Researcher: Which surface of the target does the binder cover? The target is an immunity protein 63 domain-containing protein from Cellulomonadaceae, possibly just one domain of it: MTRHDPTPVDARLASKVVRRVGRRLTGRERDGVRVAMVFHYGAVTLDPKHLVVWLLLDGRPSDELPEWLAVTPTLLPSLRPESVDYEWLLALRTEICDAFRDAGWPDPDGVDVLVDSAERVKAHGGWNYFR

The starting design is a 94-residue minibinder: MLLLEEDIKTPAGDSAHVIVVELPDGSLLVSVRIRLADPPEEFDDDDEEANLAALRRMKAFGEELARRLKARHPGPVRVISRIPNGLRDTVELR

Here is the predicted structure of the unmutated complex.
């Protein structure tokens, strides 16, 4: 709930932004790795900081794709996955953060972007994987 | 530098995957992935009571973890905790 000259920051805004940026990102590919799905979770009604945007990847076996990876510029190189171009993941994150910035989201550079394998999620019960 | 990666059962019964990294400046960055013992059937952004209850459990664990690490490590400690369906909390001890 905003205090002064507010633009509503709520679940509807988050959904609108994710749907729009998701259409742009879905199908994007690098070195045989493809963005299969973009969606979000988060108790944004409680606090916008809870927003999390998920990127599910496919095109390669799930054991070659990240598992529950938070994409941040500060991730130590030794912890970065070797099987996916991390700079590409950072570029995807930047597009997402920019979309939220354009929409007036508070702290758009702090938007949480997590990556996993679409096949791994399906193998673990789809939506149940995120419970 | 990776110092620790461990799966822990929290006092509340939740499952926590904990990664502790020491940064070049001597501070610790700690990542916690929590799966609740009794997850809701579906995530509901509007269920304030349930979300606050989950957040309180997450924060309690993060604060205790930060306190224990700080007792053994002189530099700042930052704990970032996440629950898969979209709660996030940060605890810092300087």

Modeller: It covers a patch of strands, loops and short helices. The target offers a loop from G42 to L46 with H50 nearby, the aromatic side chains W68 and F130, the charged D112 and R131, and greasy L114. Every structure and outcome here is computed, and none is measured. Each trial changes the binder and is compared with the incumbent, the best design so far.

Researcher: Trial 1 makes the replacements M1R and G86N, in the binder's first and fifth strands. How does it fare?

Modeller: It scores far below the starting design. Position 1 has no stable contact either way. N86 keeps the glycine's backbone hydrogen bond to target A43, but neighbouring binder N85 shifts from target F130 to G42 and W54, and binder P84 leaves F130 too. A side chain at 86 may crowd this spot, though its effect isn't isolated.

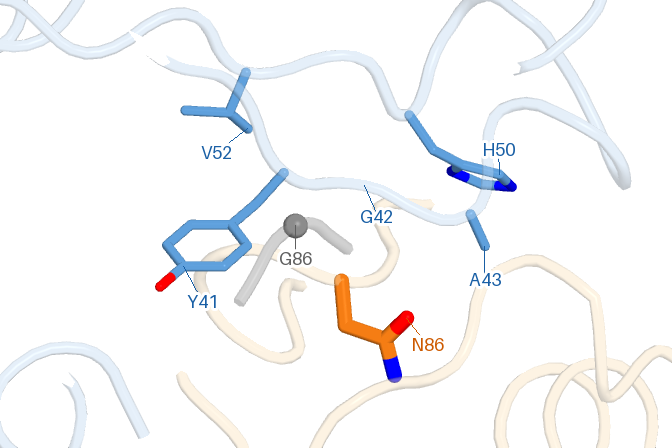
G86N near target G42, A43 and H50, with the old side chain gray, the new one orange and target residues blue. Only one of the repeated predictions is pictured each time, with dashes for its possible hydrogen bonds; some don't hold up in repeat predictions, and the text doesn't count them.

Researcher: What about E48R, in the binder's helix, with G86A?

Modeller: That is a far poorer predicted binder. Originally E48 grazes target L46 and G86 bonds to target A43, but the variant has no reliable placement from which to read contacts. Glycine fits tight spaces and backbone angles that other residues cannot, which might explain two losses involving position 86.

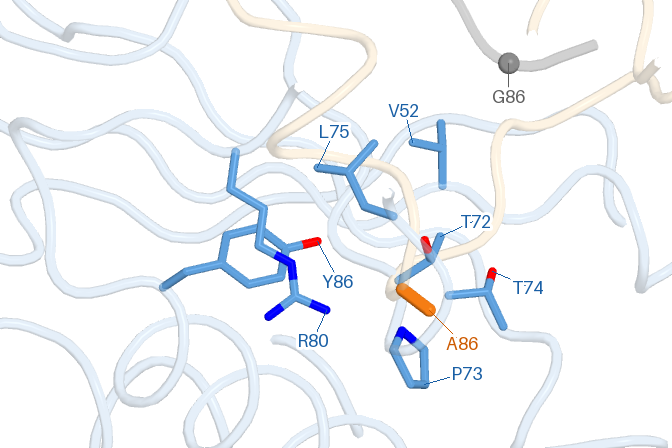
G86A, overlaid on the earlier design's pose, with target V52, T72, T74 and L75.

Researcher: Trial 3 pairs P39V, in a loop, with L87W, in the fifth strand.

Modeller: It scores below the incumbent. Valine rests against target R131 as proline did. Tryptophan extends the leucine's contact with target H50 to A43 and L46, but binder D45 and L52 lose their packing against those two, and binder G86 loses its bond to A43. The large ring seems to displace its neighbours.

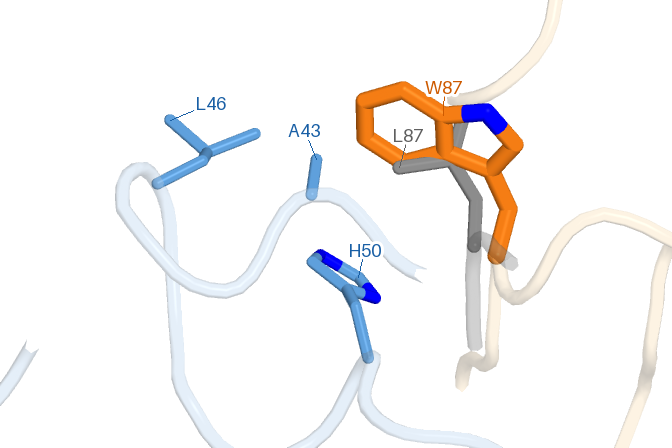
L87W beside target A43, L46 and H50.

Researcher: And S31H, in the third strand, with N85Y, in a loop?

Modeller: This is a better predicted binder and becomes the incumbent. S31 had no lasting contact, whereas histidine reaches target L75. Y85 trades the asparagine's backbone bond to target F130 for one to G42, and lies against target Y41 and R131, both suitable partners for an aromatic ring. Binder R33 also gains bonds to the backbone of target E67 and W68. Either replacement could be responsible, and both carry forward.

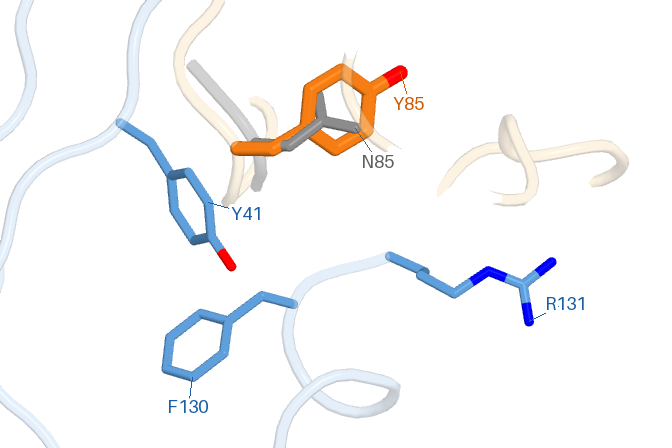
N85Y among target Y41, F130 and R131.

Researcher: How do R35M and I83N do, in the third and fourth strands?

Modeller: They score below the incumbent. Methionine keeps the arginine's contact with target W68 and adds F130 and R131, but its side chain cannot donate the hydrogen bond to the backbone of target Y129. Position 83 only brushes W68, before and after. Binder D45 also loses backbone partners at target V44 and T45, so the added packing may not repay the lost bonds.

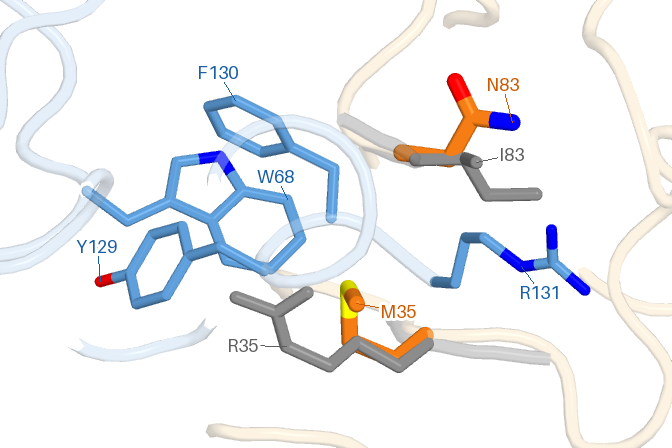
R35M and I83N with target W68, Y129, F130 and R131.

Researcher: Trial 6 introduces tyrosines, M1Y and the loop replacement E41Y.

Modeller: The result is a far poorer predicted binder. Position 1 swaps a faint contact with target S78 for one with L76, and position 41 loses its light touch on target R131. Binder R33 drops its bond to target W68, and binder E48 leaves target L46. These modest changes don't explain so large a fall.

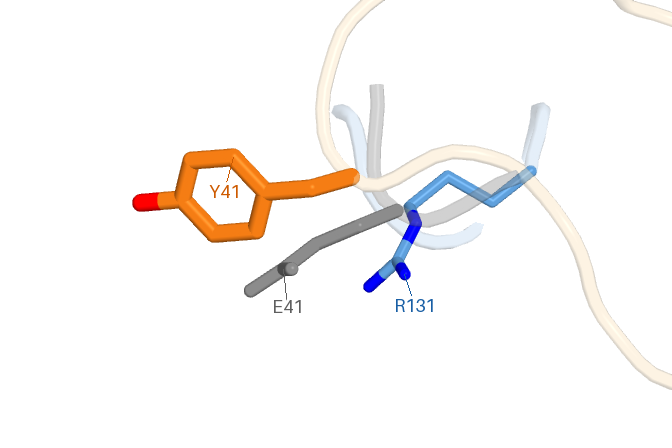
E41Y and target R131.

Researcher: What happens with R33Q, in the third strand, and G86A?

Modeller: The pair scores far below the incumbent. R33 had bonded to target E67 and W68, and G86 to target A43, but the variant cannot be placed with confidence. Three heavy losses, with different accompanying replacements, now share the removal of G86, which suggests this site needs glycine.

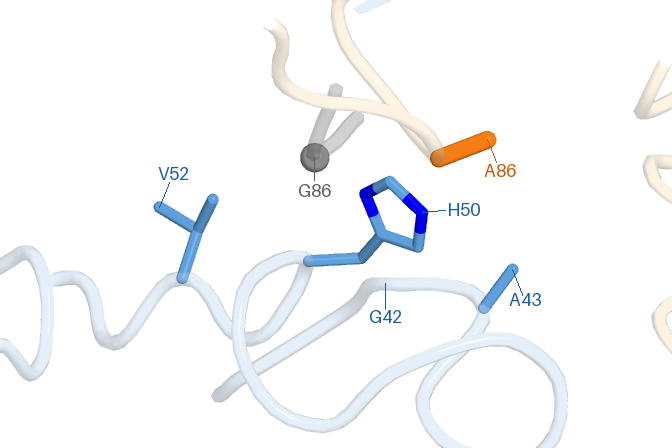
G86A near target G42, A43, H50 and V52.

Researcher: Trial 8 combines F43M, in a loop, with L87Q.

Modeller: It is a far poorer predicted binder. Position 43 moves from target G42 and A43 to Y41, F130 and R131, while binder D45 exchanges its backbone partners at target V44 and T45 for G42. Glutamine only skims target H50, where leucine sat snugly. Given the tryptophan result too, position 87 may want a medium-sized nonpolar side chain.

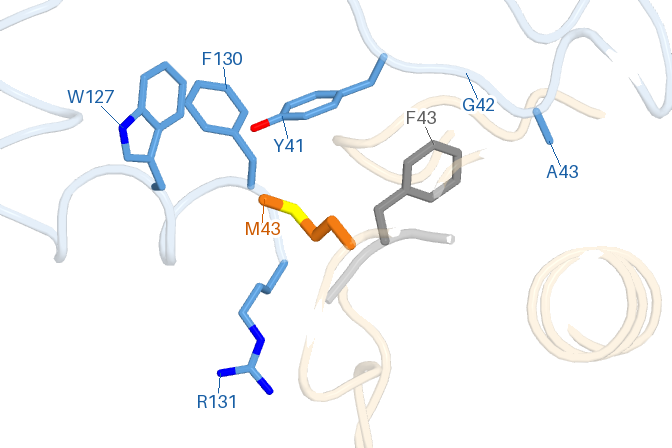
F43M with target Y41, G42, A43, F130 and R131.

Researcher: What of L23T and I34L, in the second and third strands?

Modeller: They score level with the incumbent, which stays. L23 grazes target T74 and S78, and threonine only S78. Position 34 remains at the fringe of target W68. Binder M1 gains a backbone bond to S78 without evident benefit. Such marginal positions probably contribute little.

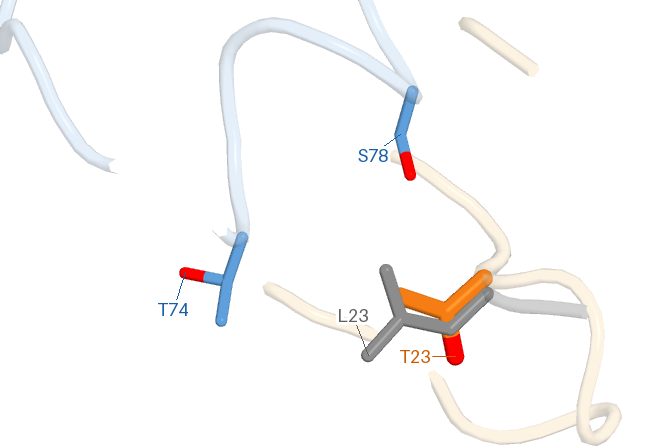
L23T beside target T74 and S78.

Researcher: Trial 10 has M1S and the helix replacement L52R.

Modeller: It is about as good a predicted binder as the incumbent, and is not kept. Serine brushes target S78 as methionine did. Arginine takes over the leucine's contact with target L46, plausibly because its long hydrocarbon stem can stand in for a nonpolar side chain.

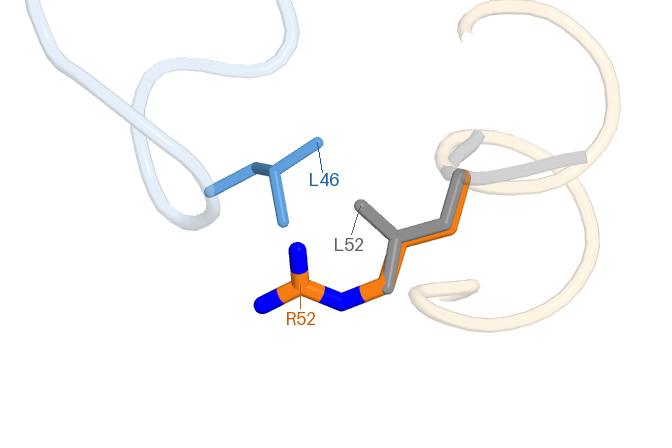
L52R against target L46.

Researcher: And R33I with Y85L?

Modeller: That scores below the incumbent. Isoleucine still leans on target W68 but loses the arginine's hydrogen bonds. Leucine retains the tyrosine's contacts with target Y41, G42 and R131 and adds F130, which binder P84 lets go. Binder E48 also leaves target L46. A flat ring may fill the site at 85 better, but this pair can't separate the causes.

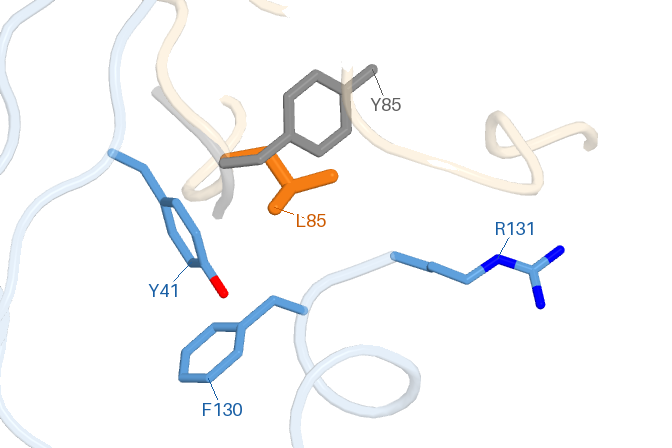
Y85L among target Y41, F130 and R131.

Researcher: Trial 12 brings E41M and L52Y.

Modeller: Its score is essentially unchanged, so the incumbent stands. Methionine stays at the edge of target R131, like the glutamate, and tyrosine covers target L46, like the leucine. Binder F43 shifts from target G42 and A43 to F130. Position 52 appears tolerant, with three quite different side chains making the same contact.

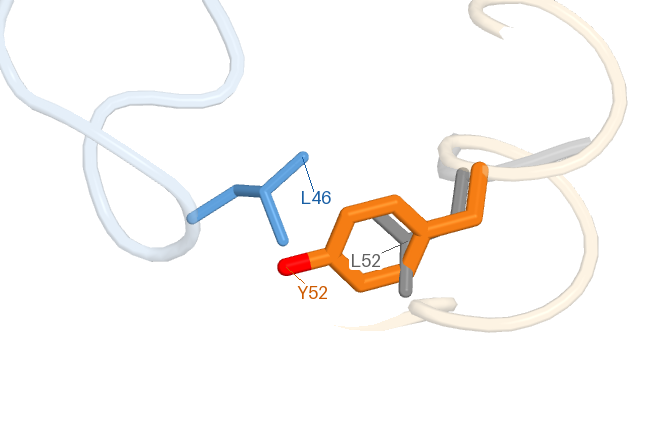
L52Y against target L46.

Researcher: What does E48R do alongside R82K, in the fourth strand?

Modeller: Together they give a poorer predicted binder. R48 touches target L46 as E48 did. Lysine preserves the salt bridge to target D112 but loses the arginine's contact with L114, and binder R88 no longer nestles against D112. Positive charge alone may be insufficient at 82, where arginine offers more reach and a broad, flat tip.

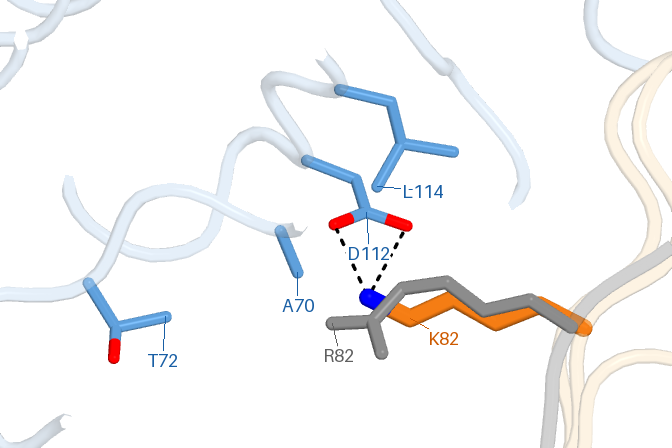
R82K near target D112 and L114.

Researcher: Trial 14 makes D45L, in a loop, and R88Y, in the fifth strand.

Modeller: It falls far below the incumbent, with no trustworthy predicted arrangement. D45 had hydrogen-bonded to target V44 and T45. R88 had bonded to the backbone of target K49 and G110 and formed a salt bridge with D112. Leucine's side chain cannot hydrogen-bond and tyrosine has no positive charge, so either change could be the cause.

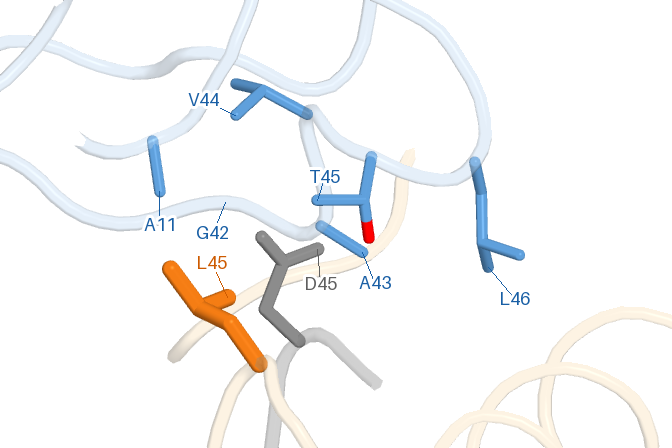
D45L by target A43, V44, T45 and L46.

Researcher: How about F43I and D45E, in the same loop?

Modeller: They score above the incumbent, and both are carried forward. Isoleucine leaves target G42 and A43 for Y41, F130 and R131, whose rings and long stem suit a nonpolar partner. Glutamate gives up the aspartate's bonds to target V44 and T45, lies against Y41 and G42, and bonds to the G42 backbone, which binder Y85 releases. M43 reached the same three residues in a losing design, so those contacts alone don't account for the gain. The two replacements may work together.

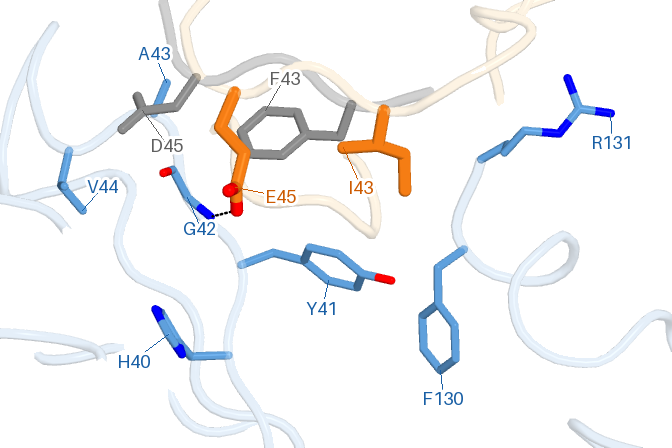
F43I and D45E with target Y41, G42, F130 and R131.

Researcher: Trial 16 tries P39I with R82I.

Modeller: This is a far poorer predicted binder. I39 keeps the proline's contact with target R131. I82 still touches target D112, but loses both the salt bridge and L114, and new contacts elsewhere don't compensate. Leaving an acid without this partner is a plausible cost, although P39 has now also been replaced in two losing designs.

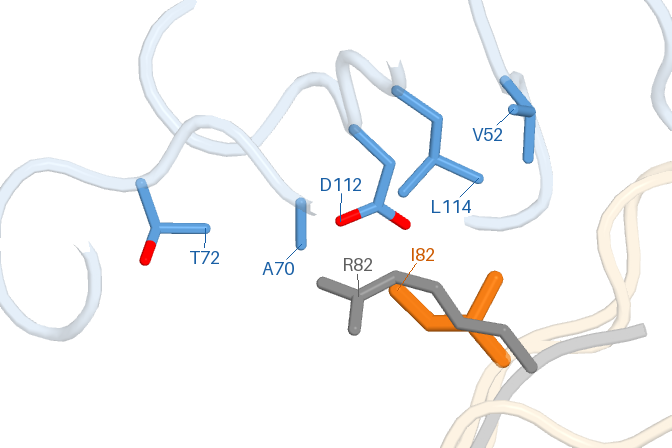
R82I near target D112 and L114.

Researcher: And L23H with R33A?

Modeller: They score about even with the incumbent and are not adopted. Histidine firms up the leucine's slight contact with target T74. Alanine still meets target W68 but loses the arginine's bonds to E67 and W68. Unless histidine offsets a loss, those bonds are dispensable, which points towards G86A and Y85L in the earlier trials that replaced R33.

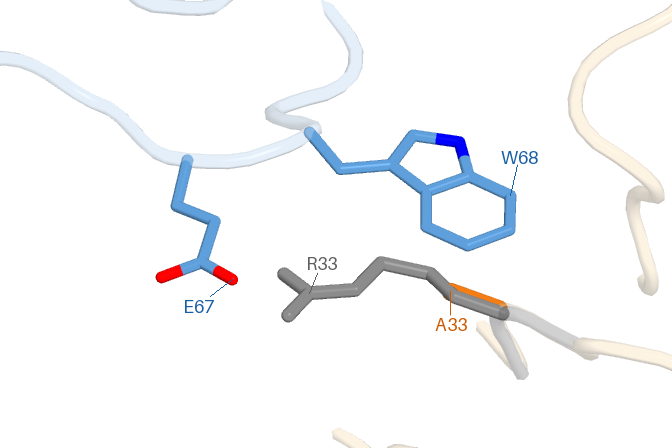
R33A beside target E67 and W68.

Researcher: Which design comes out best overall?

Modeller: The one from trial 15, carrying S31H, F43I, D45E and N85Y. It is a far better predicted binder than the start, with a confidently modelled interface: MLLLEEDIKTPAGDSAHVIVVELPDGSLLVHVRIRLADPPEEIDEDDEEANLAALRRMKAFGEELARRLKARHPGPVRVISRIPYGLRDTVELR

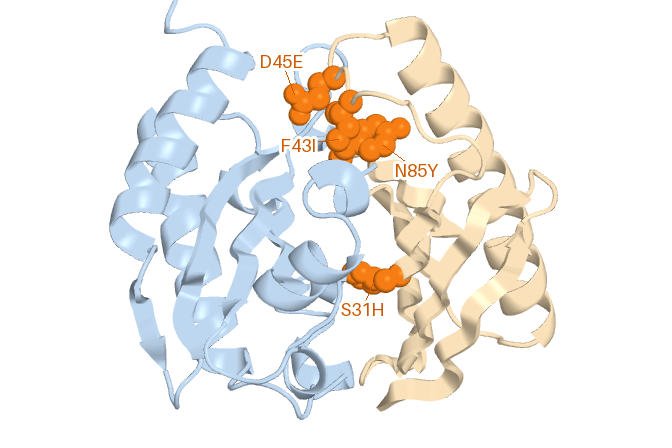
The final complex, with the target pale blue, the binder pale orange and side chains that differ from the start as orange spheres.

Researcher: So what does this target want from a binder?

Modeller: The predictions favor glycine at binder position 86, against the target's A43 backbone, and leucine at 87, against target H50. They favor arginines at 82 and 88 around target D112, and at 35 by target Y129. Around target Y41, G42, F130 and R131, they favor tyrosine at 85, isoleucine at 43 and glutamate at 45, with histidine at 31 reaching target L75. Binder positions 23, 34 and 52 look permissive, and 33 accepts alanine.

They argue against any side chain at 86, a bulky or polar one at 87, and shortening or neutralising the arginines facing target D112. Since the replacements all came in pairs, each of these preferences remains an inference.